User: The target is a staphylococcal protein from Arcicella: METSMSNTRIFFLVQQYHEMMSDNMQYIQEGIILLKQHFIQGTKTEELEKIEDELSSLHEQHTQNIYTCLQIKQAYLTDNKIIMNQLNQIFCMIECSIFRAECDFRRLIKRISE

The starting antibody Fv, numbered sequentially along each chain, is: VH: EVQLVESGGGLIQPGGSLRLSCVVSGFIITERSMSWIRQAPGKGLEWVSVIGSEGETHYADSVKGRFTISRDSSQNTLYLQMNSLRAEDTAVYYCARGAVLFSAWGQGTLVTVSS VL: DIQMTQSPSPLSASVGDRVTITCQASQDISYYLNWYQQKPGKAPKLLIHDATFLQAGVPSRFSGSGSGTDFTFTISSLQPEDIATYYCQQYYSDSTTFGGGTKVEIK

Predicted starting complex, target first:
């Protein structure tokens, strides 16, 4: 039988995930700013354009994850019974999205540092 | 740079009270979940308490009802109020950033509960 | 409470050896497991989160694997600076718990 996490544990995990996505978002936004400055200075390569596309994709991905985390936190704090009754299923979905975003972020950071 | 500095440890008799402080820098304390973890001399790690970024608290069964975690955003400081202290509460107390992933730790403050 | 059992403890190995530490949970905890390093006189340091994800700045000789109840932490080539006690931590339950620790020594 599959055991499920308590709503309290999920709430603290969602807070942790929100913090992680926000940290990554800060880094993503700084990267976008740096690329814009670089393009103004006239160095625009296919590789840098690919990095810009990847940063934009990460930005959208992290924005969606942050929004979902905030919705879950609000539902928990207001004791929304409908959402709380489905919380384990909702959490599985956001957790998969969070792990994908984290993997994509780490892959890009490694590529940039090389 | 992230820094966490604990203070307030010392020697206290059983039944006494003590308040630990953890001054943080490099982040705003109300934007993060914060935890206390303790380590008895020569022993392993034991989680004590957490306060979430939204202010919700949770405690280990061994300290529930005796310890209170809190924070003061104006001083960027985490607190642990420890009441009805027992010999088994003797430990180095660490503050840490995180609810489930303890990514940054202070160096700890020693609490000794002894007659 | 979910009990976390670490083995071996203690562990002696030579520089350059592959070191393997295991952590067993008393129930299925999926991948909700972290690994920490604590050097003598110092606070713990998070090395690996969610069973397999290496923290930024942690050397690539460190790795983690496993899911469910059985987890493995590996140092591919032991270095002198890796002398420490290593702890696993489950965070599946409301009260997170740590393993008893594995002290790694150079023989």
């Amino acid at each position: 039988m599959e055991t499920s996490m308590s709503n309290t544990r999920i709430f603290f995990l969602v807070q942790q995930y929100h913090e992680m996505m926000s940290d990554n978002m800060q880094y993503i936004q700084e990267g976008i700013i740096l690329l814009k400055q670089h393009f103004i200075q006239g160095t625009k390569t296919e590789e840098l354009e690919k990095i810009e596309d990847e940063l934009s994709s990460l930005h959208e991905q992290h924005t969606q994850n942050i929004y979902t985390c905030l919705q879950i936190k609000q539902a928990y704090l207001t004791d929304n019974k409908i959402i709380m009754n489905q919380l384990n299923q909702i959490f599985c979905m956001i957790e998969c999205s969070i792990f994908r975003a984290e993997c994509d972020f780490r892959r890009l950071i490694k590529r940039i540092s090389e | 740079e992230v820094q966490l500095v604990e203070s307030g440890g010392g020697l206290i008799q059983p039944g006494g009270s003590l308040r630990l402080s953890c001054v943080v820098s490099g982040f705003i304390i109300t934007e993060r979940s914060m935890s206390w973890i303790r380590q008895a001399p020569g022993k392993g790690l034991e989680w004590v308490s957490v306060i979430g970024s939204e202010g919700e608290t949770h405690y280990a069964d061994s300290v529930k009802g005796r310890f209170t975690i809190s924070r003061d955003s104006s001083q960027n400081t985490l607190y642990l109020q420890m009441n009805s202290l027992r010999a088994e509460d003797t430990a180095v107390y660490y503050c840490a950033r995180g609810a489930v992933l303890f990514s940054a730790w202070g160096q700890g403050t020693l609490v000794t509960v002894s007659s | 409470d979910i009990q976390m059992t670490q083995s071996p403890s203690p562990l002696s190995a030579s520089v350059g050896d592959r070191v393997t530490i295991t952590c067993q949970a008393s129930q299925d905890i999926s991948y909700y497991l972290n690994w920490y390093q604590q050097k003598p006189g110092k606070a713990p340091k998070l090395l690996i989160h969610d069973a397999t994800f290496l923290q930024a700045g942690v050397p690539s000789r460190f790795s983690g694997s496993g899911s469910g109840t059985d987890f493995t932490f590996t140092i591919s080539s032991l270095q002198p600076e890796d002398i420490a006690t290593y702890y696993c931590q489950q965070y599946y339950s409301d009260s997170t718990t740590f393993g008893g620790g594995t002290k790694v020594e150079i023989k």

Reply: All structures and effects on binding here are computed, not measured, and reflect how a structure prediction model judges the interface.

User: The first round is heavy G98Y. What happens?

Reply: Heavy Gly98, in CDR-H3, only grazes target Gln16. With tyrosine there, predicted binding is essentially unchanged. The ring lies against target Gln16, Glu19 and Met20, and the residue hydrogen-bonds to target Asp23. These extra contacts bring no clear benefit, so the starting design remains the parent sequence.

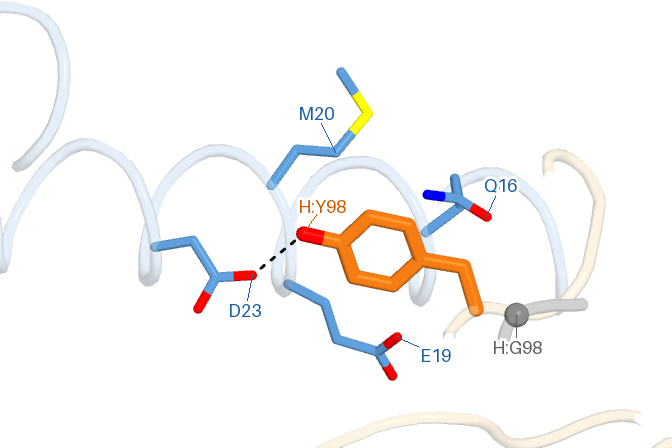
Heavy G98Y, with the old residue in gray, the new one in orange, and target Gln16, Glu19, Met20 and Asp23 in blue. Throughout, dashed lines are the polar contacts of just the one model drawn; a bond that most other predictions lack is treated as absent in the text.

User: What about light Y91A together with light Y92F?

Reply: In CDR-L3, Tyr91 rests on target Leu13 and Tyr92 on target Met5. The double mutant is predicted to bind more tightly and becomes the parent sequence. Light Ala91 makes only faint contact, light Phe92 meets target Thr3 and Met5, and light Tyr32 now reaches target Leu13. Removing a bulky ring may let its neighbors settle closer, though neither mutation can be credited alone.

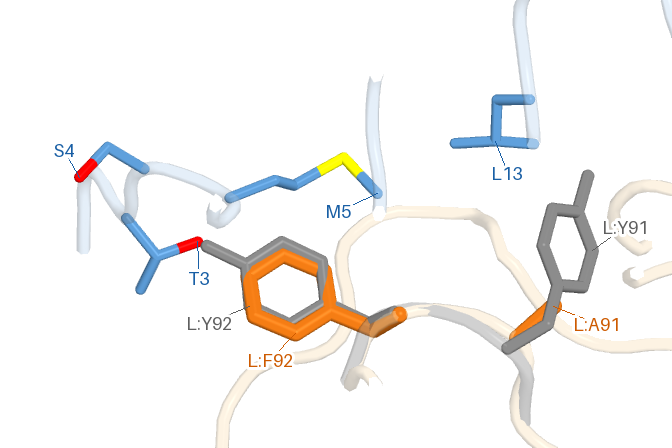
Light Y91A and Y92F with target Thr3, Ser4, Met5 and Leu13.

User: How does light T96P fare?

Reply: Light Thr96, also in CDR-L3, brushes target Arg9. Predicted binding is reduced, so threonine stays. Proline touches that arginine just as lightly, which leaves the result unexplained locally. The effect may be indirect, since heavy Ala99 and Val100 lose backbone hydrogen bonds to target Gln16 while new ones form to target Arg9.

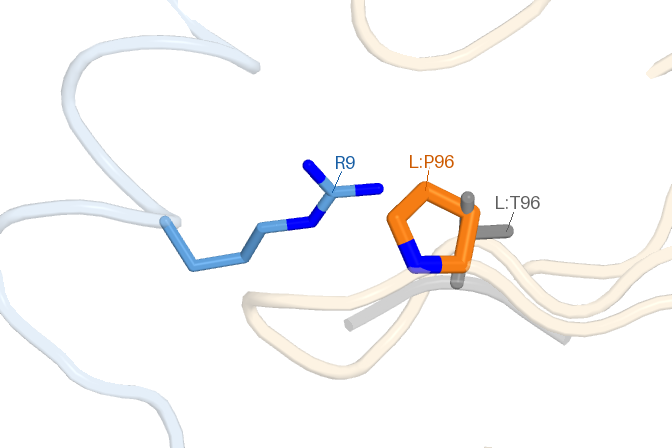
Light T96P beside target Arg9.

User: And heavy A99P?

Reply: Heavy Ala99, in CDR-H3, sits against target Phe12, and its backbone hydrogen-bonds to target Gln16. The proline variant is a better predicted binder and is carried forward. Its ring contacts target Phe12, Gln15 and Gln16, and the backbone bonding to Gln16 passes from heavy residues 99 and 100 to heavy Leu101. Proline probably fills this spot on the helix compactly while stiffening the loop.

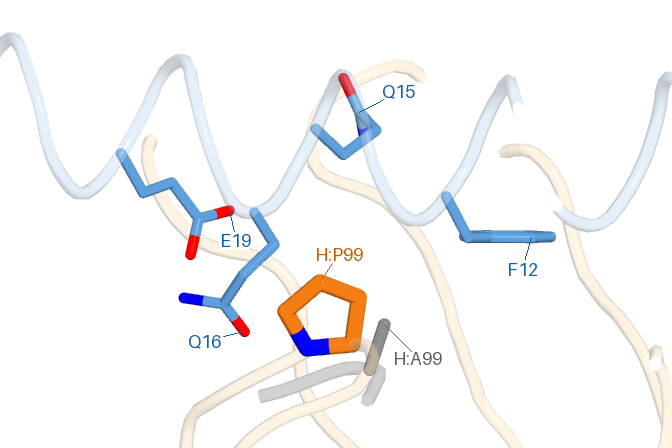
Heavy A99P with target Phe12, Gln15, Gln16 and Glu19.

User: What does heavy P99Q do?

Reply: Heavy Pro99 spans target Phe12, Gln15 and Gln16. With glutamine, the antibody is predicted to bind much more weakly, so proline is retained. Heavy Gln99 still touches target Phe12 and forms a backbone hydrogen bond to target Gln16, but gives up the rest of the packing. A long, flexible polar side chain seems a poor substitute for the compact ring.

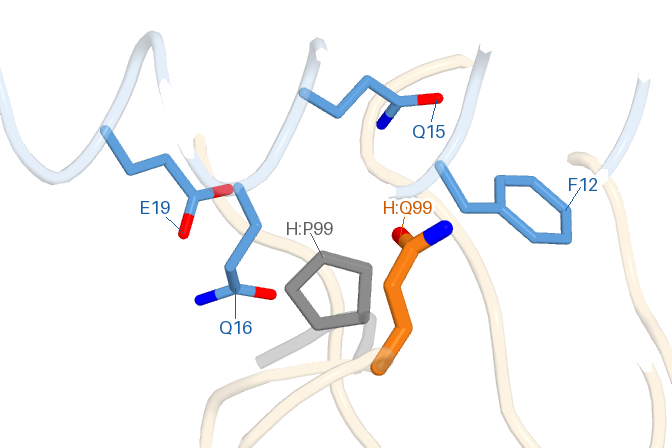
Heavy P99Q with target Phe12, Gln15, Gln16 and Glu19.

User: This round pairs heavy G52N with heavy V100M. What is the result?

Reply: Heavy Gly52, in CDR-H2, skims target Phe12 and Gln15, while heavy Val100, in CDR-H3, lies on target Phe12 and Leu13. Predicted binding is sharply reduced, and the pair is dropped. Methionine keeps valine's partners. Heavy Asn52 presses on target Gln15, and neighboring heavy Ser53 loses a hydrogen bond to that residue. This suggests crowding in CDR-H2, although the two mutations are not separated here.

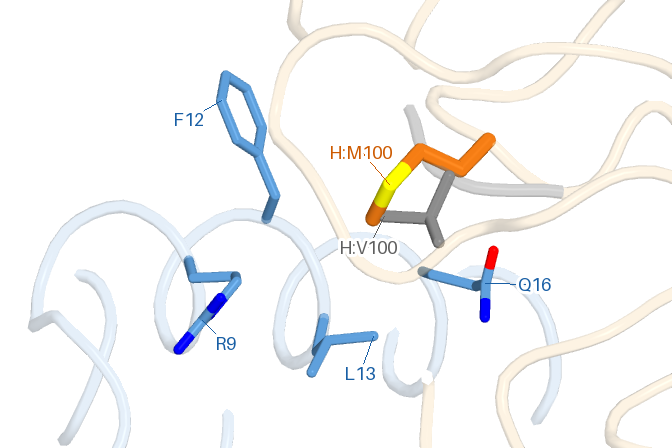
Heavy V100M with target Arg9, Phe12, Leu13 and Gln16.

User: How about heavy P99F with light A91S?

Reply: Heavy Pro99 nestles against target Phe12, Gln15 and Gln16, and light Ala91 just reaches target Met5, Arg9 and Leu13. This variant is a far poorer predicted binder, so the parent sequence stands. Light Ser91 gains a backbone hydrogen bond to target Arg9, but heavy Phe99 retains only target Phe12, and the salt bridge from heavy Glu54 to target Lys73 disappears. Losing proline is a plausible cause, given the glutamine result, but this round does not isolate it.

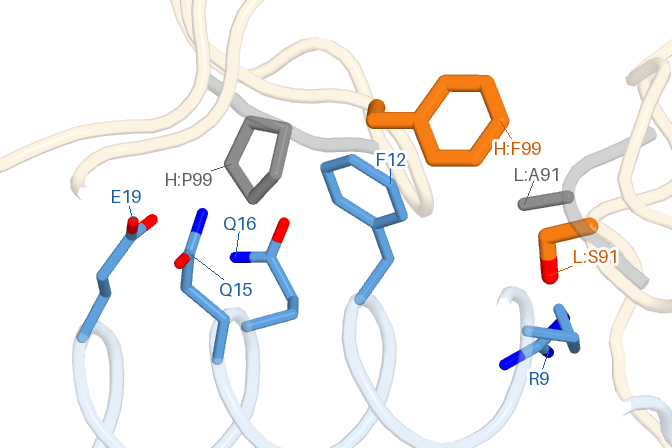
Heavy P99F and light A91S with target Arg9, Phe12, Gln15, Gln16 and Glu19.

User: What happens with heavy E54Q?

Reply: Heavy Glu54, in CDR-H2, lies along target Lys73 and Leu77 and forms a salt bridge with the lysine. Predicted binding is about the same, and glutamate stays. Glutamine keeps only the leucine contact. The charge pair apparently adds little, perhaps because its attraction is offset by the cost of shedding water.

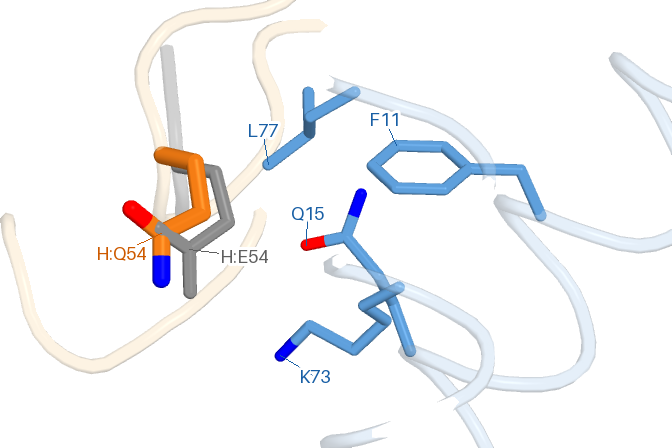
Heavy E54Q with target Phe11, Gln15, Lys73 and Leu77.

User: And heavy V50P combined with heavy P99Q?

Reply: Heavy Val50, in CDR-H2, touches target Phe12, as does heavy Pro99, which also covers target Gln15 and Gln16. The combination is predicted to bind far more weakly and is set aside. Heavy Pro50 has no lasting target contact, and heavy Gln99 again packs only against the phenylalanine. P99Q alone already carries a large penalty, so the share due to V50P is unknown.

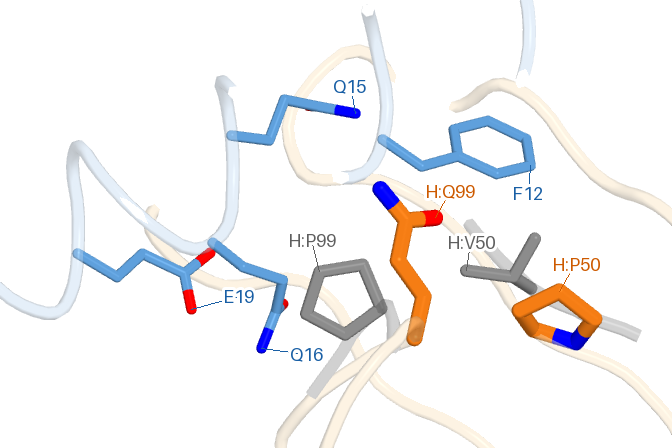
Heavy V50P and P99Q with target Phe12, Gln15, Gln16 and Glu19.

User: What comes of heavy V100I with light A91Y?

Reply: Heavy Val100 contacts target Phe12 and Leu13, whereas light Ala91 hardly meets the target. The result is a poorer predicted binder, and neither mutation is kept. Isoleucine has the same partners as valine, and the restored tyrosine returns to target Leu13. Two enlarged side chains may crowd that leucine, though either could be responsible.

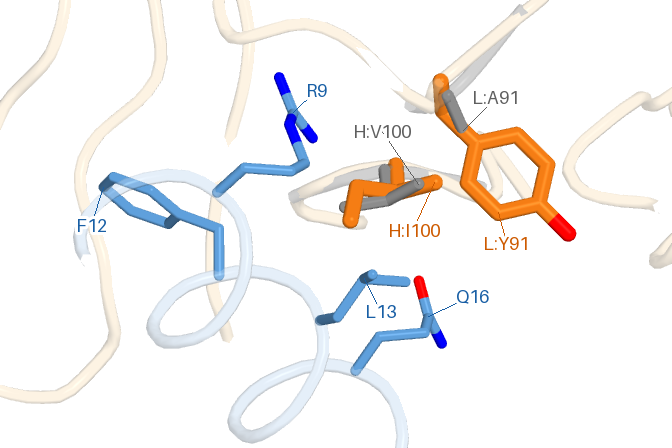
Heavy V100I and light A91Y with target Arg9, Phe12, Leu13 and Gln16.

User: How does heavy L101F do?

Reply: Heavy Leu101, in CDR-H3, leans on target Gln16 and hydrogen-bonds to it through the backbone. Predicted binding is improved, and the mutation joins the parent sequence. Phenylalanine preserves both interactions and also reaches target Tyr17, which gains a hydrogen bond from light Asp50. Heavy Val100 re-engages target Gln16 too. The larger aromatic ring likely helps by drawing the tyrosine into the interface.

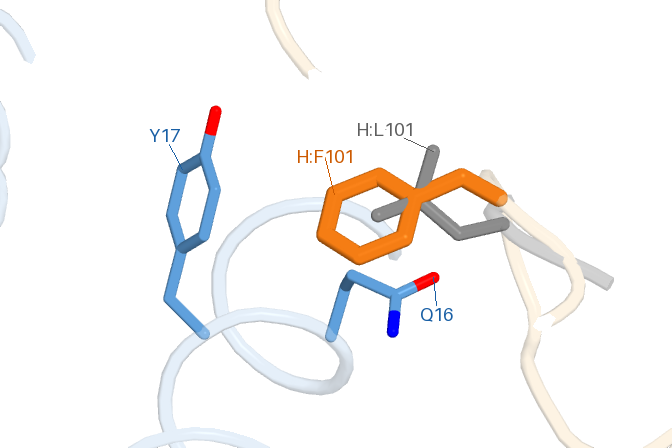
Heavy L101F with target Gln16 and Tyr17.

User: What about heavy V50T?

Reply: Heavy Val50 rests against target Phe12. Threonine leaves predicted binding effectively unchanged, so valine remains. The new residue makes the same contact, and because the two have similar branched shapes, size may matter more here than a fully nonpolar surface.

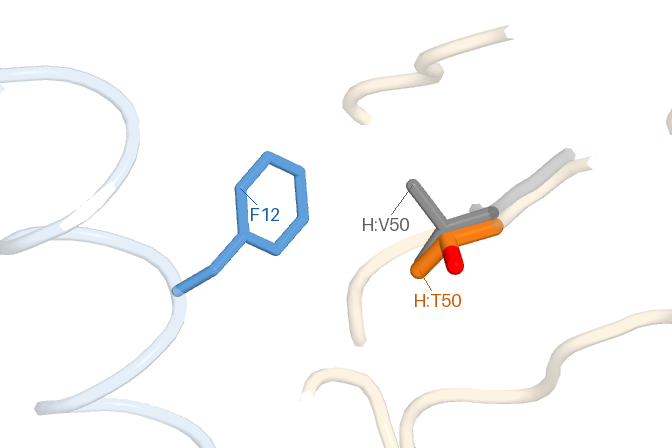
Heavy V50T beside target Phe12.

User: This round combines heavy H58F and heavy F101L. How does it turn out?

Reply: Heavy His58, in CDR-H2, contacts target Phe12, and heavy Phe101 engages target Gln16 and Tyr17. The pair is predicted to bind more weakly and is not adopted. Heavy Phe58 adds contact with target Thr8, but both heavy residue 101 and light Asp50 lose hold of target Tyr17. The earlier comparison of leucine and phenylalanine points to the reversal as the likely cause, leaving the effect of H58F uncertain.

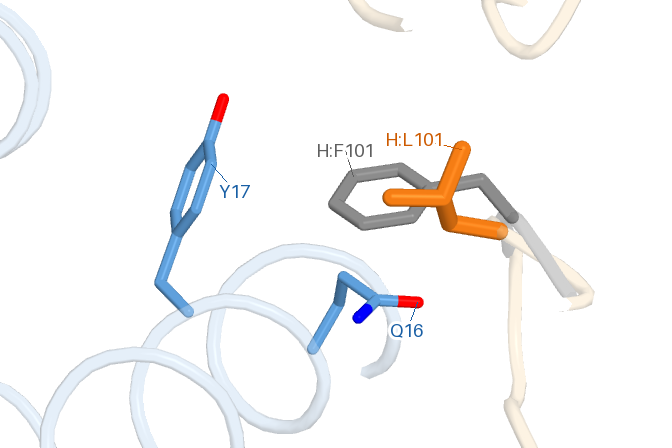
Heavy F101L with target Gln16 and Tyr17.

User: And heavy F101E?

Reply: Heavy Phe101 lies across target Gln16 and Tyr17. With glutamate, predicted binding is reduced, so phenylalanine stays. Heavy Glu101 maintains the interactions with target Gln16 but misses target Tyr17, which also loses its hydrogen bond to light Asp50. Leucine and glutamate share this shortfall, suggesting that the aromatic ring is what suits the site.

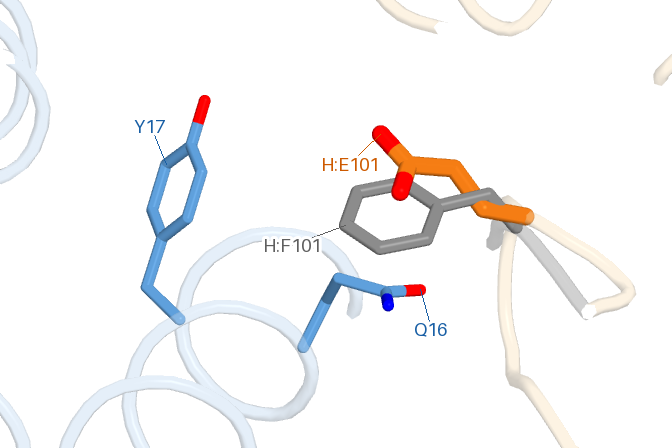
Heavy F101E with target Gln16 and Tyr17.

User: What does light A91S do alone?

Reply: Light Ala91 has only a glancing contact with target Arg9. The serine variant is predicted to bind about as tightly, and alanine is retained. Serine merely brushes target Arg9 and Leu13, so either small residue seems to fit. That implicates heavy P99F in the earlier pairing, although the parent sequence has changed since then.

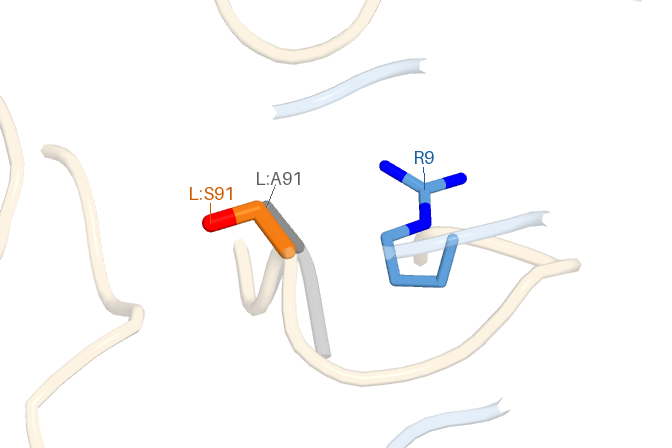
Light A91S beside target Arg9.

User: How does heavy G52K fare?

Reply: Heavy Gly52 scarcely touches target Phe12 and Gln15. Lysine makes a much poorer predicted binder and is discarded. It pushes against target Gln15 and the antibody shifts position: heavy Ser53 loses its backbone hydrogen bond to that glutamine, and heavy Glu54 no longer packs against target Lys73 and Leu77. Together with the asparagine round, this suggests little room for a sizable side chain.

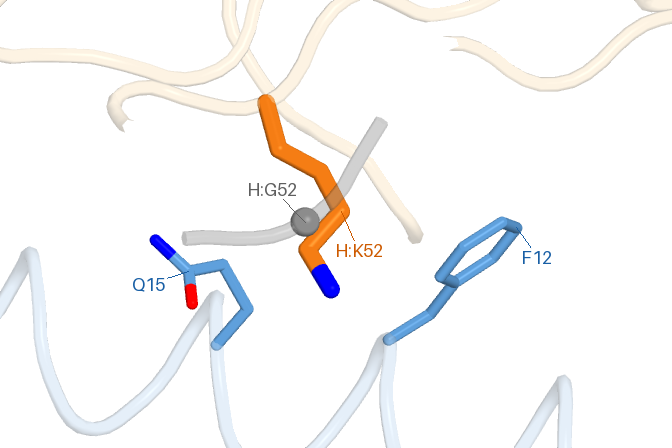
Heavy G52K with target Phe12 and Gln15.

User: Which design is best overall?

Reply: The one carrying light Y91A and Y92F with heavy A99P and L101F. It has a confidently modelled interface and is predicted to bind far more tightly than the starting antibody.

Its sequence is: VH: EVQLVESGGGLIQPGGSLRLSCVVSGFIITERSMSWIRQAPGKGLEWVSVIGSEGETHYADSVKGRFTISRDSSQNTLYLQMNSLRAEDTAVYYCARGPVFFSAWGQGTLVTVSS VL: DIQMTQSPSPLSASVGDRVTITCQASQDISYYLNWYQQKPGKAPKLLIHDATFLQAGVPSRFSGSGSGTDFTFTISSLQPEDIATYYCQQAFSDSTTFGGGTKVEIK

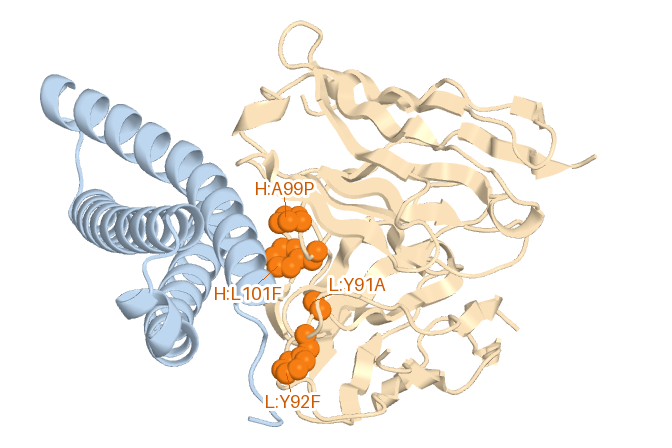
The whole final complex, with the target in pale blue, the antibody in pale orange and the side chains that differ from the start as orange spheres.

User: What does this target want from a binder?

Reply: The predictions favor a CDR-H3 fitted closely to the target helix running from Phe12 to Tyr17: rigid proline at heavy 99, a modest hydrophobic residue such as valine at heavy 100, and aromatic phenylalanine at heavy 101. They also favor a small residue at light 91 alongside phenylalanine at light 92, a benefit seen only as a pair.

Around this core, heavy Arg32 and Arg97 pair with target Asp23, heavy Ser33 and Ser53 hydrogen-bond to target Glu19 and Gln15 respectively, and light Tyr31 and Tyr32 hold target Glu95, though no round varies these positions. Heavy 50 tolerates threonine, and heavy 54 can do without its charge.

The predictions argue against long or bulky replacements for heavy Pro99, sizable side chains in place of heavy Gly52, removing the ring at heavy 101, and proline at light 96. They reward a snug fit along the helix more than simply adding contacts.